# Editing a nanobody against a bacterial PAPS reductase domain protein

The target is a bacterial phosphoadenosine phosphosulphate (PAPS) reductase domain-containing protein.

Target sequence: MSIIDEALNDLSKARSISAKALVAYSGGKDSLVVTDLAVRSFESVEGFFMYLVPGLECVERQLEEGRKWFGIKIRLYPHWIAAKYVREGVYCNDWHGNNDLPEWKLNDIYALAMQEAKIPFILTGAKRADSGWRRRFMTTNYKEAVRNPIAGWHKYDVLAYLRARHIPEPPSSGKSATGIDLSTPSLLWLHDTYPDDFKRLCEYFPFAEAVVWRRKFYGI

Starting nanobody (VHH): QVQLVESGGGLVQPGGSLRLSCAASGFTIRLYDMGWYRQAPGKQRELVARFINEARTDYADSVKGRFTISGDNAKNTVYLQMNSLKPEDTAVYYCNADDAFGALRGEESSYWGQGTQVTVSS

The predicted pose of the binder on its target:
């Protein structure tokens, strides 16, 4: 039995719970594979994307390409880590003694996405091979609510799938509009490639501009 | 037993319409790239319309704007709505199913129906 058939069989089991699927659509290679499998396995598919900064043009463009390619709706939610960054003062002013900000977690966003879509589970592109951690240490308190149909796949399987299905391979981490984070490589990439979006990010994280200054004056 | 059964062909006047149906049994059409081909006497079989996915469909230039392919996964059936028919549309129309994941399995799985005659004549 091929790894394709294993994934399709897992999705068939999920289909017995709901004819509609909800995909954690990160825009990365793994999420594209799961989305493609889902549109072939379910009567309808919806996705959701967690943004770090709202309104980035490069992100909106890439999401619109995905909506058109797969024929799906993709809802937007704030990424759970954004509140952590603000609370910790990452490239922004720390909140002076203010610990009243809600502590959002991944599962809070998952619950909201499932509630709004009225679908009782989420499909993700998580694989056991991703972290070098054993499968038991993959994040979640999920049971049947989070399903990982490609959990047994390796990077080579994902890339082979995209090629065979003619799905454009997204850029590697740190060079992807949907993979923007606050790391120096990601910020420099955004500044160099989409300077207006970088300015918009700096509205939320004003000190992020420091990575550009450090490169300019120190070569780092 | 895998089977594709076309229906809905017949005789129609120029400018008329027909709706072809292709009922599949023995497999699930959602896992296949479904399409319609046609063959006129003395000619080679040619693509008419083919699903690539729900959002993408390929049509022959000669039928664009006149023919529409659609599917009903619940009935395991694919349709071809043919409008503004012309005498040159006269042919046997065949339903085809190609495994969407065949290249990934290293197998070729392609099924054809028996065909249904469409005749456009004044």
């Amino acid at each position: 039995m091929s790894i394709i058939d294993e994934a399709l069989n897992d999705l068939s089991k999920a289909r017995s719970i709901s004819a509609k699927a909800l995909v954690a659509y990160s825009g990365g290679k793994d999420s594209l594979v799961v989305t493609d499998l889902a549109v072939r396995s379910f009567e309808s598919v919806e996705g959701f994307f967690m943004y770090l900064v709202p309104g980035l043009e490069c992100v909106e463009r890439q999401l619109e390409e995905g909506r058109k390619w797969f024929g799906i709706k993709i809802r937007l939610y704030p990424h759970w880590i954004a509140a952590k960054y603000v609370r910790e003062g990452v490239y922004c002013n720390d909140w002076h003694g203010n610990n009243d900000l809600p502590e959002w977690k991944l599962n809070d966003i998952y619950a909201l996405a499932m509630q709004e879509a009225k679908i009782p589970f989420i499909l993700t592109g998580a694989k056991r091979a991703d972290s070098g951690w054993r499968r038991r240490f993959m994040t979640t308190n999920y049971k049947e609510a989070v399903r990982n149909p490609i959990a047994g796949w390796h990077k080579y399987d994902v890339l082979a799938y995209l090629r065979a299905r003619h799905i454009p391979e997204p850029p590697s981490s740190g060079k992807s509009a949907t993979g923007i984070d606050l790391s120096t490589p990601s910020l420099l990439w955004l500044h160099d490639t989409y300077p207006d979006d970088f300015k918009r990010l700096c509205e939320y994280f004003p000190f992020a501009e420091a990575v550009v200054w450090r490169r300019k004056f120190y070569g780092i | 037993q895998v089977q594709l059964v076309e229906s809905g062909g017949g005789l129609v006047q120029p400018g008329g319409s027909l709706r072809l149906s292709c009922a599949a049994s023995g497999f699930t059409i959602r896992l296949y790239d479904m399409g319609w081909y046609r063959q006129a006497p003395g000619k080679q079989r040619e693509l008419v319309a083919r699903f690539i996915n729900e959002a993408r469909t390929d049509y022959a230039d000669s039928v664009k704007g006149r023919f529409t392919i659609s599917g009903d996964n619940a009935k395991n059936t694919v349709y071809l709505q043919m409008n503004s028919l012309k005498p040159e549309d006269t042919a046997v129309y065949y339903c085809n199913a190609d495994d969407a994941f065949g290249a990934l399995r290293g197998e070729e799985s392609s099924y054809w129906g028996q065909g249904t005659q469409v005749t456009v004549s004044s």

Numbering runs sequentially along each chain, with no antibody scheme applied. Every structure here is predicted, and every effect on binding is computed from those models rather than measured.

The site is mostly helical. Target I4, L8, L37 and Y161 form a hydrophobic patch beside target R40 and R165, and the binder covers it with F101 and L104 of CDR3. Binder D33, in CDR1, forms a salt bridge with target R40, while CDR2 reaches target W69.

## The edges of CDR1 and CDR2

Round 1 makes E54K/A103P, and predicted affinity increases. Binder E54 in CDR2 grazes target E43, whereas K54 has no lasting contact, and neither does CDR3 position 103 before or after. Removing an acid near another acid may ease repulsion, and proline may stiffen CDR3, but the contacts do not explain the gain. Binder R30 even loses its salt bridge to target E43, and binder L31 loosens against target R40. Both edits enter the working design.

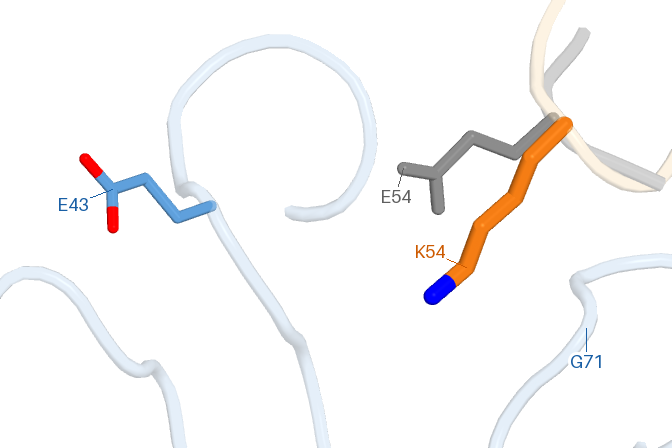
E54K near target E43 and G71, with the old side chain gray, the new one orange and target residues blue. The close-ups each come from a single predicted structure, whose polar contacts are dashed; the text follows the consensus of the predictions, so the two can differ.

Round 2 tries L31H/I52P, and predicted affinity decreases sharply. Binder L31 only brushes target L8 and R40, and binder I52 target R40 and R165, yet the variant cannot be placed reliably. Proline removes a backbone NH and could distort CDR2, while histidine adds polarity near a leucine. Either could be responsible, and both are dropped.

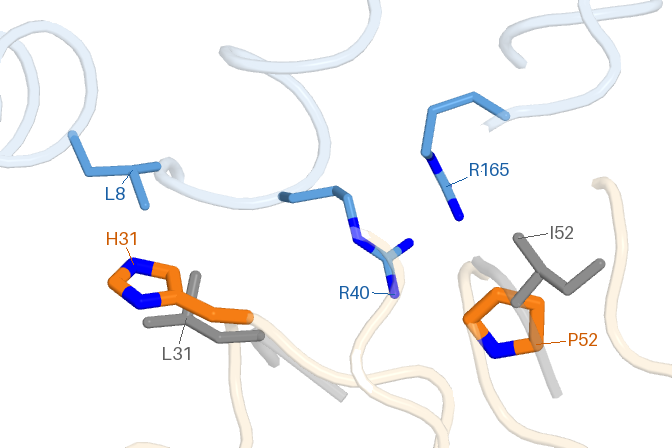
L31H/I52P with target L8, R40 and R165.

## The hydrophobic patch

Round 3, L31F/L104K, brings a large decrease in predicted affinity. In the working design, L104 rests against target I4, A160, Y161 and A164, and L31 lies lightly on target L8 and R40. The variant has no dependable binding mode. Burying a lysine's charge on a nonpolar surface is probably costly, though this round cannot separate the edits.

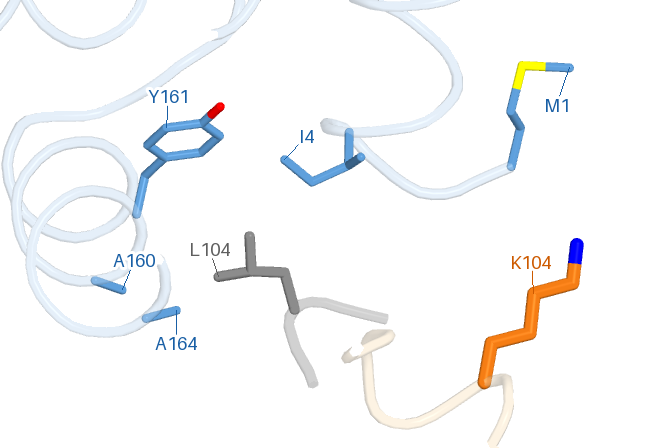
L104K laid onto the earlier design's pose, with target I4, A160, Y161 and A164.

Round 4 makes F101L alone, and predicted affinity falls steeply. Binder F101 nestles among target I4, L8, L37, R40, Y161 and R165; with leucine, the model no longer settles on a complex. Hydrophobicity alone therefore seems insufficient. A broad, flat ring can span the aliphatic side chains and lie against tyrosine or arginine in a way the smaller leucine probably cannot. F101 stays.

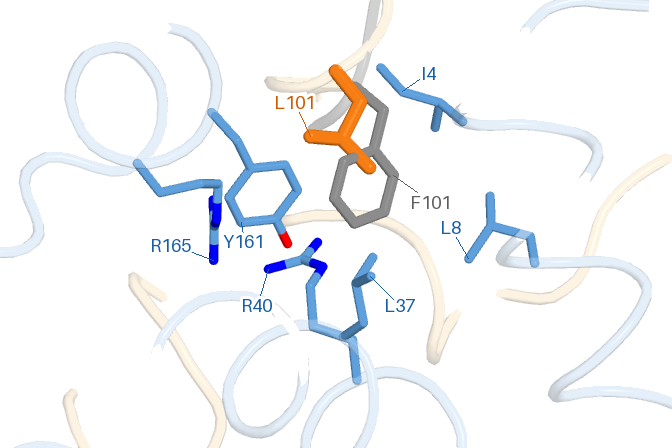
F101L among target I4, L8, L37, R40, Y161 and R165.

With D33E/L104F in round 5, predicted affinity decreases greatly. Binder D33 forms salt bridges with target R40 and R165 in the working design, but the variant's placement is too uncertain to read. Glutamate keeps the charge and adds a methylene, perhaps overshooting the arginines. Phenylalanine may also be too bulky where binder L104 meets target A160 and A164. Neither edit is kept.

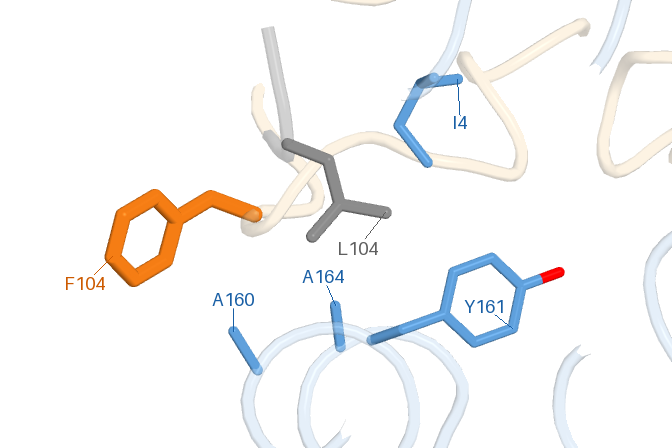
L104F overlaid on the earlier design's pose, beside target I4, A160, Y161 and A164.

## CDR2 beside target W69

Round 6 introduces A55L, which lowers predicted affinity by a wide margin. Binder A55 skims target K68, W69, F70 and G71, and the leucine variant yields no credible complex. A light contact need not mean there is a cavity to fill: the likely reading is that a methyl fits here and a longer side chain does not. Alanine remains.

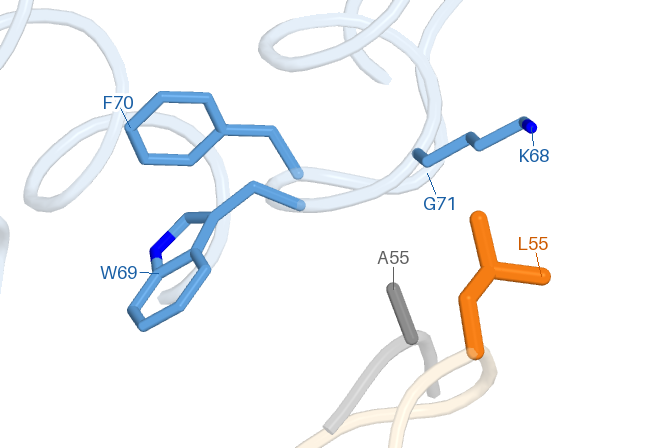
A55L beside target K68, W69, F70 and G71.

## Around target R40 and R165

Round 7 combines F101Y/L104R, and predicted affinity drops heavily. Both original residues cover the hydrophobic patch, sharing target I4 and Y161, and the variant gives no trustworthy contacts to compare. A hydroxyl and a guanidinium would each have to shed water there, plausibly without finding a partner. Their separate costs are unknown, and the pair is discarded.

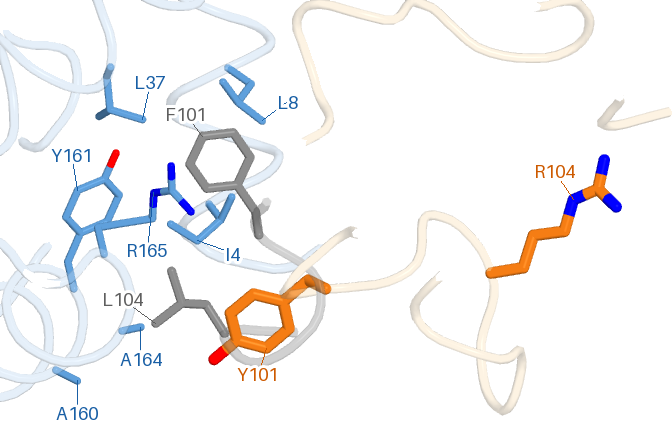
F101Y/L104R on the earlier design's pose, with target I4, L8, L37, Y161 and R165.

Round 8 tests A100Q, and the result is a large decrease in predicted affinity. Binder A100 hydrogen-bonds through its backbone to target R165. Glutamine has the same backbone atoms, yet its variant has no well-defined bound position. The longer side chain may crowd the interface or bend the loop next to binder F101.

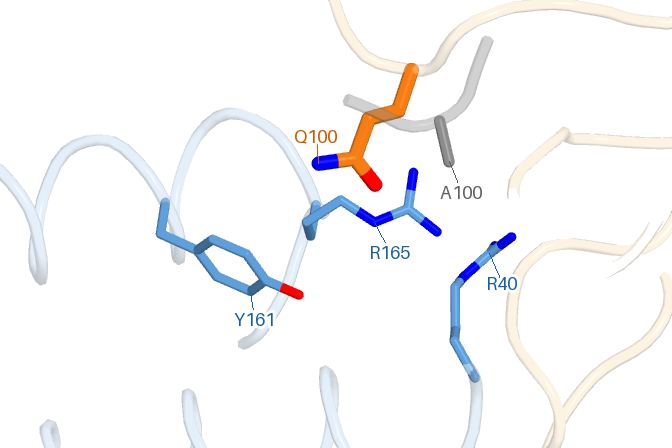
A100Q laid onto the earlier design's pose, near target R40, Y161 and R165.

In round 9, R30G/D33E sends predicted affinity far down. Binder R30 lies against target R40 and S41 and makes a backbone hydrogen bond to the former, while binder D33 pairs with target R40 and R165. No reliable arrangement emerges after the edits. Glycine removes packing and may loosen CDR1. D33E has now appeared in two losing pairs, which casts suspicion on it without isolating it.

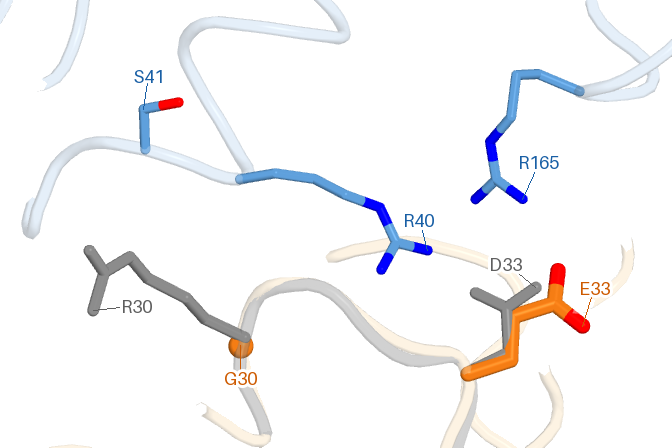
R30G/D33E on the earlier design's pose, with target R40, S41 and R165.

Round 10 makes A100N, and predicted affinity decreases strongly. The modelled complex becomes uncertain, so the backbone bond to target R165 cannot be traced. Asparagine is shorter than glutamine and is still not tolerated, suggesting that binder position 100 has little room for added bulk or a polar amide.

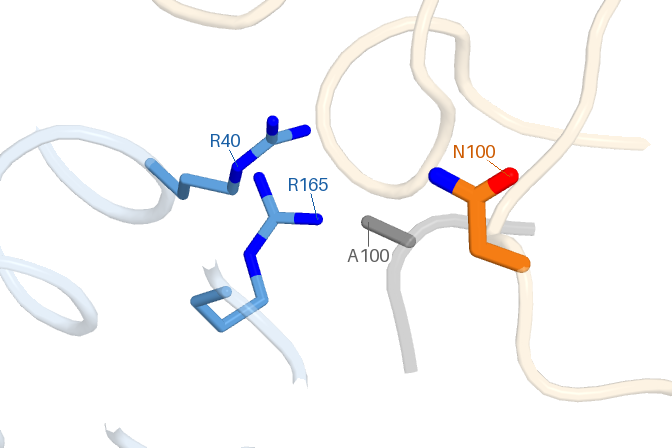
A100N overlaid on the earlier design's pose, near target R40 and R165.

Round 11 pairs K54H/A100E, at a heavy cost in predicted affinity. Binder K54 has no stable contact to lose, binder A100 has its backbone bond to target R165, and the variant cannot be positioned with confidence. An acid might seem suited to the target's arginines, but the result fits the apparent size limit at position 100, although K54H may contribute. The working design is still that of round 1.

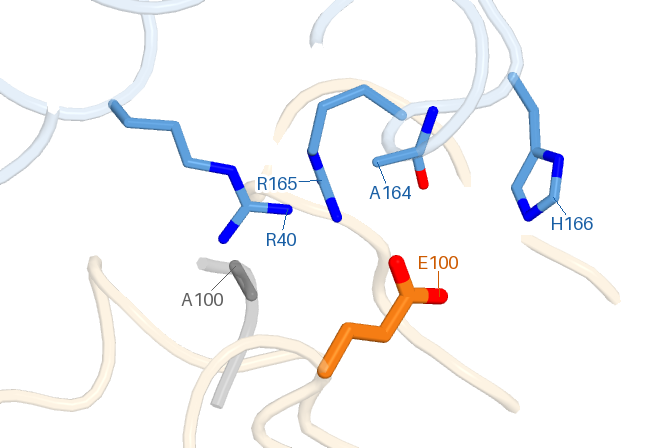
A100E on the earlier design's pose, with target R40, A164, R165 and H166.

Round 12 makes L31F/E108S, and predicted affinity increases. Where binder L31 only grazes target L8 and R40, F31 lies properly against that arginine, plausibly because an aromatic face suits its long stem and flat, charged tip. Binder position 108 has no persistent contact either way, though losing its charge could matter. Both edits join the working design. With F31 accepted here, L104K becomes the likelier cause of the loss in round 3.

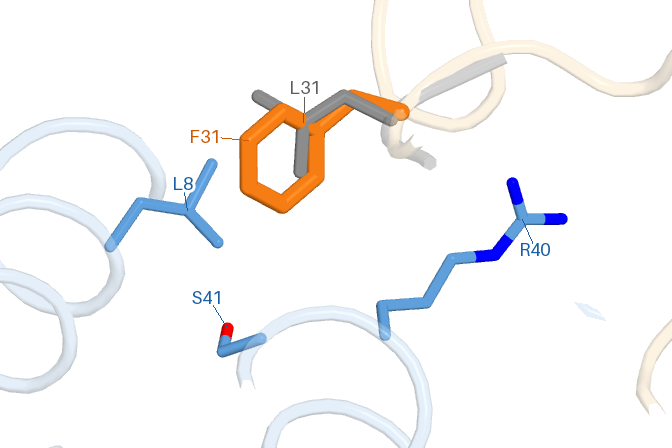
L31F with target L8, R40 and S41.

## The charged rim and CDR2

Round 13 tries R30E/R105N, and predicted affinity decreases steeply. Binder R30 sits near the like-charged target R15, so reversing its charge could relieve repulsion, but it also leans on target R40. Binder R105 forms a salt bridge with target D5, which a short, neutral asparagine cannot reproduce. With no dependable model of the variant complex, either edit may be to blame, and both arginines stay.

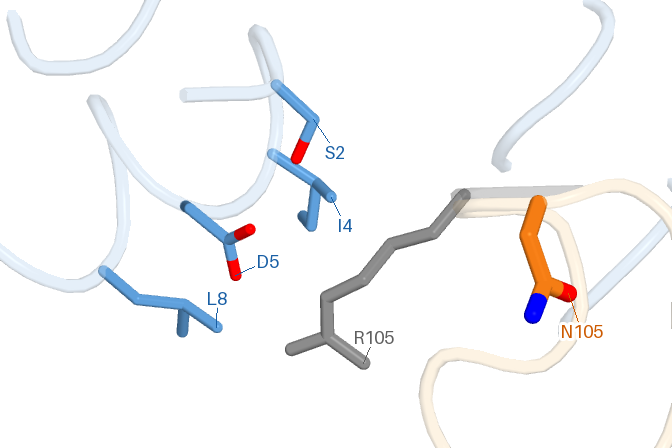
R105N laid onto the earlier design's pose, near target S2, I4, D5 and L8.

Round 14, I52L/A100E, leaves predicted affinity much lower. Binder I52 and A100 make backbone hydrogen bonds to target R40 and R165, respectively, and the variant finds no convincing fit. Every larger residue tried at position 100 has accompanied a large loss, so A100E is the main suspect, while the effect of I52L is unresolved.

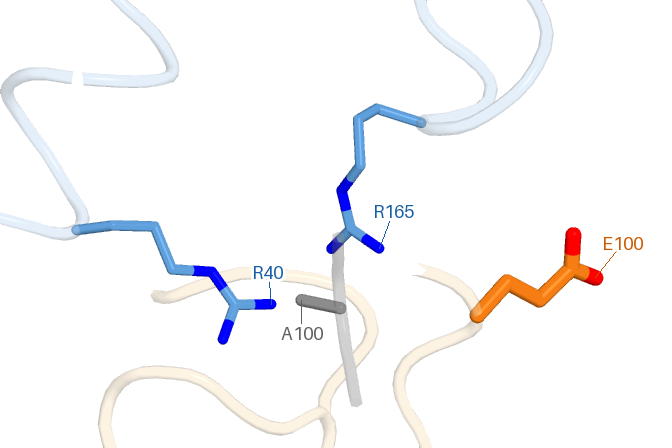
A100E overlaid on the earlier design's pose, with target R40 and R165.

Round 15 makes N53T alone, and predicted affinity increases greatly. Binder N53 only skims target V39 and W69, whereas T53 sits snugly against the valine. Binder R56 also gains a hydrogen bond to the backbone of target R165. Threonine's methyl offers valine a nonpolar partner, and its branching may help settle CDR2 so that R56 reaches its acceptor. The working design takes T53.

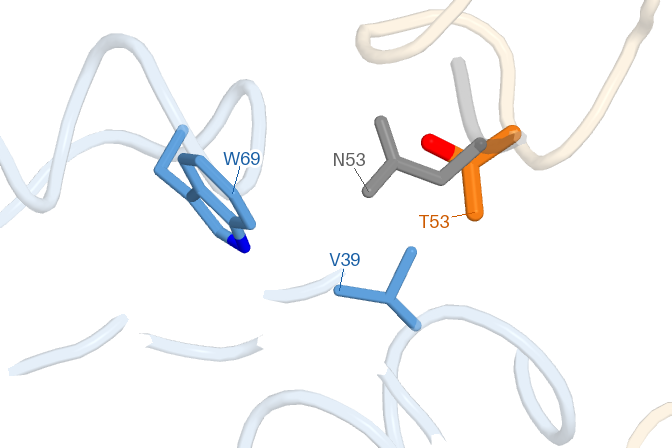
N53T beside target V39 and W69.

With T53V/L104Y in round 16, predicted affinity falls sharply. Binder T53 meets target V39 and binder L104 covers target I4, A160, Y161 and A164, but the variant's contacts are unreliable. Valine keeps threonine's shape without its hydroxyl, and tyrosine adds bulk and polarity at the patch. The latter fits the earlier losses involving position 104, though the missing hydroxyl may also count. Neither is kept.

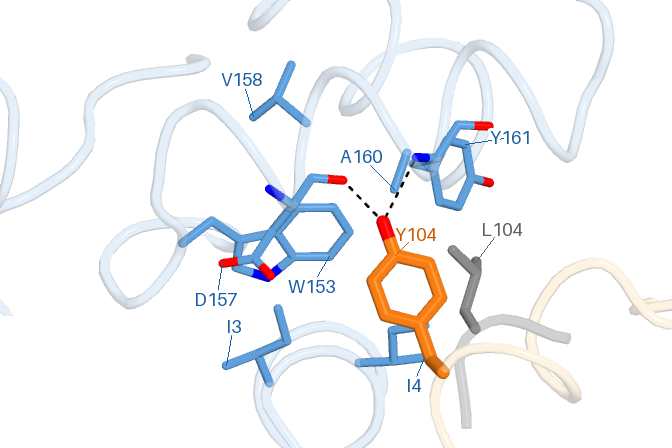
L104Y with target I3, I4, W153, D157, V158, A160 and Y161.

Round 17 makes I52V/R56M, giving a large decrease in predicted affinity. Binder V52 retains the backbone bond to target R40. Binder M56 still lies on target W69, but its side chain cannot donate arginine's hydrogen bond to the backbone of target R165. Further losses follow: binder T53 comes off target V39, binder A55 leaves target F70, and binder A100 loses its bond to target R165. R56 may thus brace the wider interface, although I52V could share the blame. Both edits are dropped.

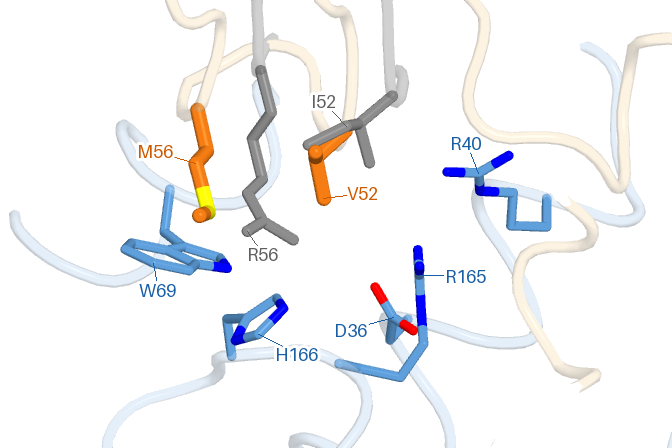
I52V/R56M with target D36, R40, W69, R165 and H166.

## The whole interface

The best design is the one from round 15, carrying L31F/N53T/E54K/A103P/E108S. Its predicted affinity is far above that of the start. Its interface is modelled with confidence and again includes the salt bridge from binder R30 to target E43.

Final nanobody: QVQLVESGGGLVQPGGSLRLSCAASGFTIRFYDMGWYRQAPGKQRELVARFITKARTDYADSVKGRFTISGDNAKNTVYLQMNSLKPEDTAVYYCNADDAFGPLRGESSSYWGQGTQVTVSS

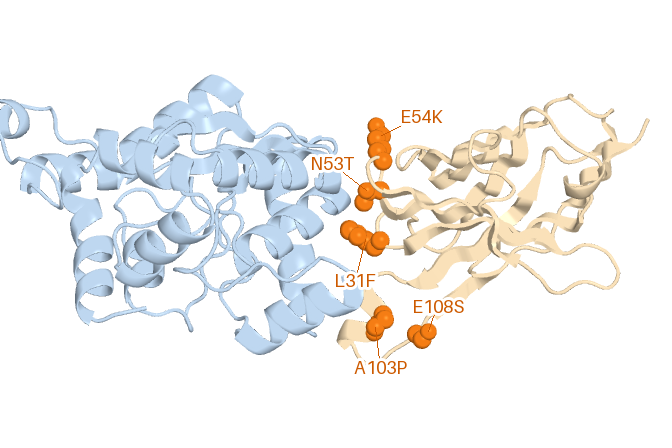
The final complex, with the target pale blue, the binder pale orange and side chains that differ from the start as orange spheres.

The predictions favor a binder that covers the patch around target I4 and Y161 with closely fitted nonpolar side chains: phenylalanine at 101 and, on evidence from paired edits only, leucine at 104. They also favor surrounding target R40 and R165 with a short acid at binder position 33, an aromatic ring at 31, and backbone hydrogen bonds from 30, 32, 52 and 100. In CDR2, threonine at 53 against target V39 is the clearest single gain. The favored design keeps arginines at 56, facing target W69 and the R165 backbone, and at 105, facing target D5.

The predictions most clearly disfavor enlarging binder A55 or A100 and replacing the ring of F101 with leucine. Paired edits also caution against charge or aromatic bulk at binder position 104, a hydroxyl at 101, a longer acid at 33, proline at 52, and removing the arginines at 30, 56 and 105.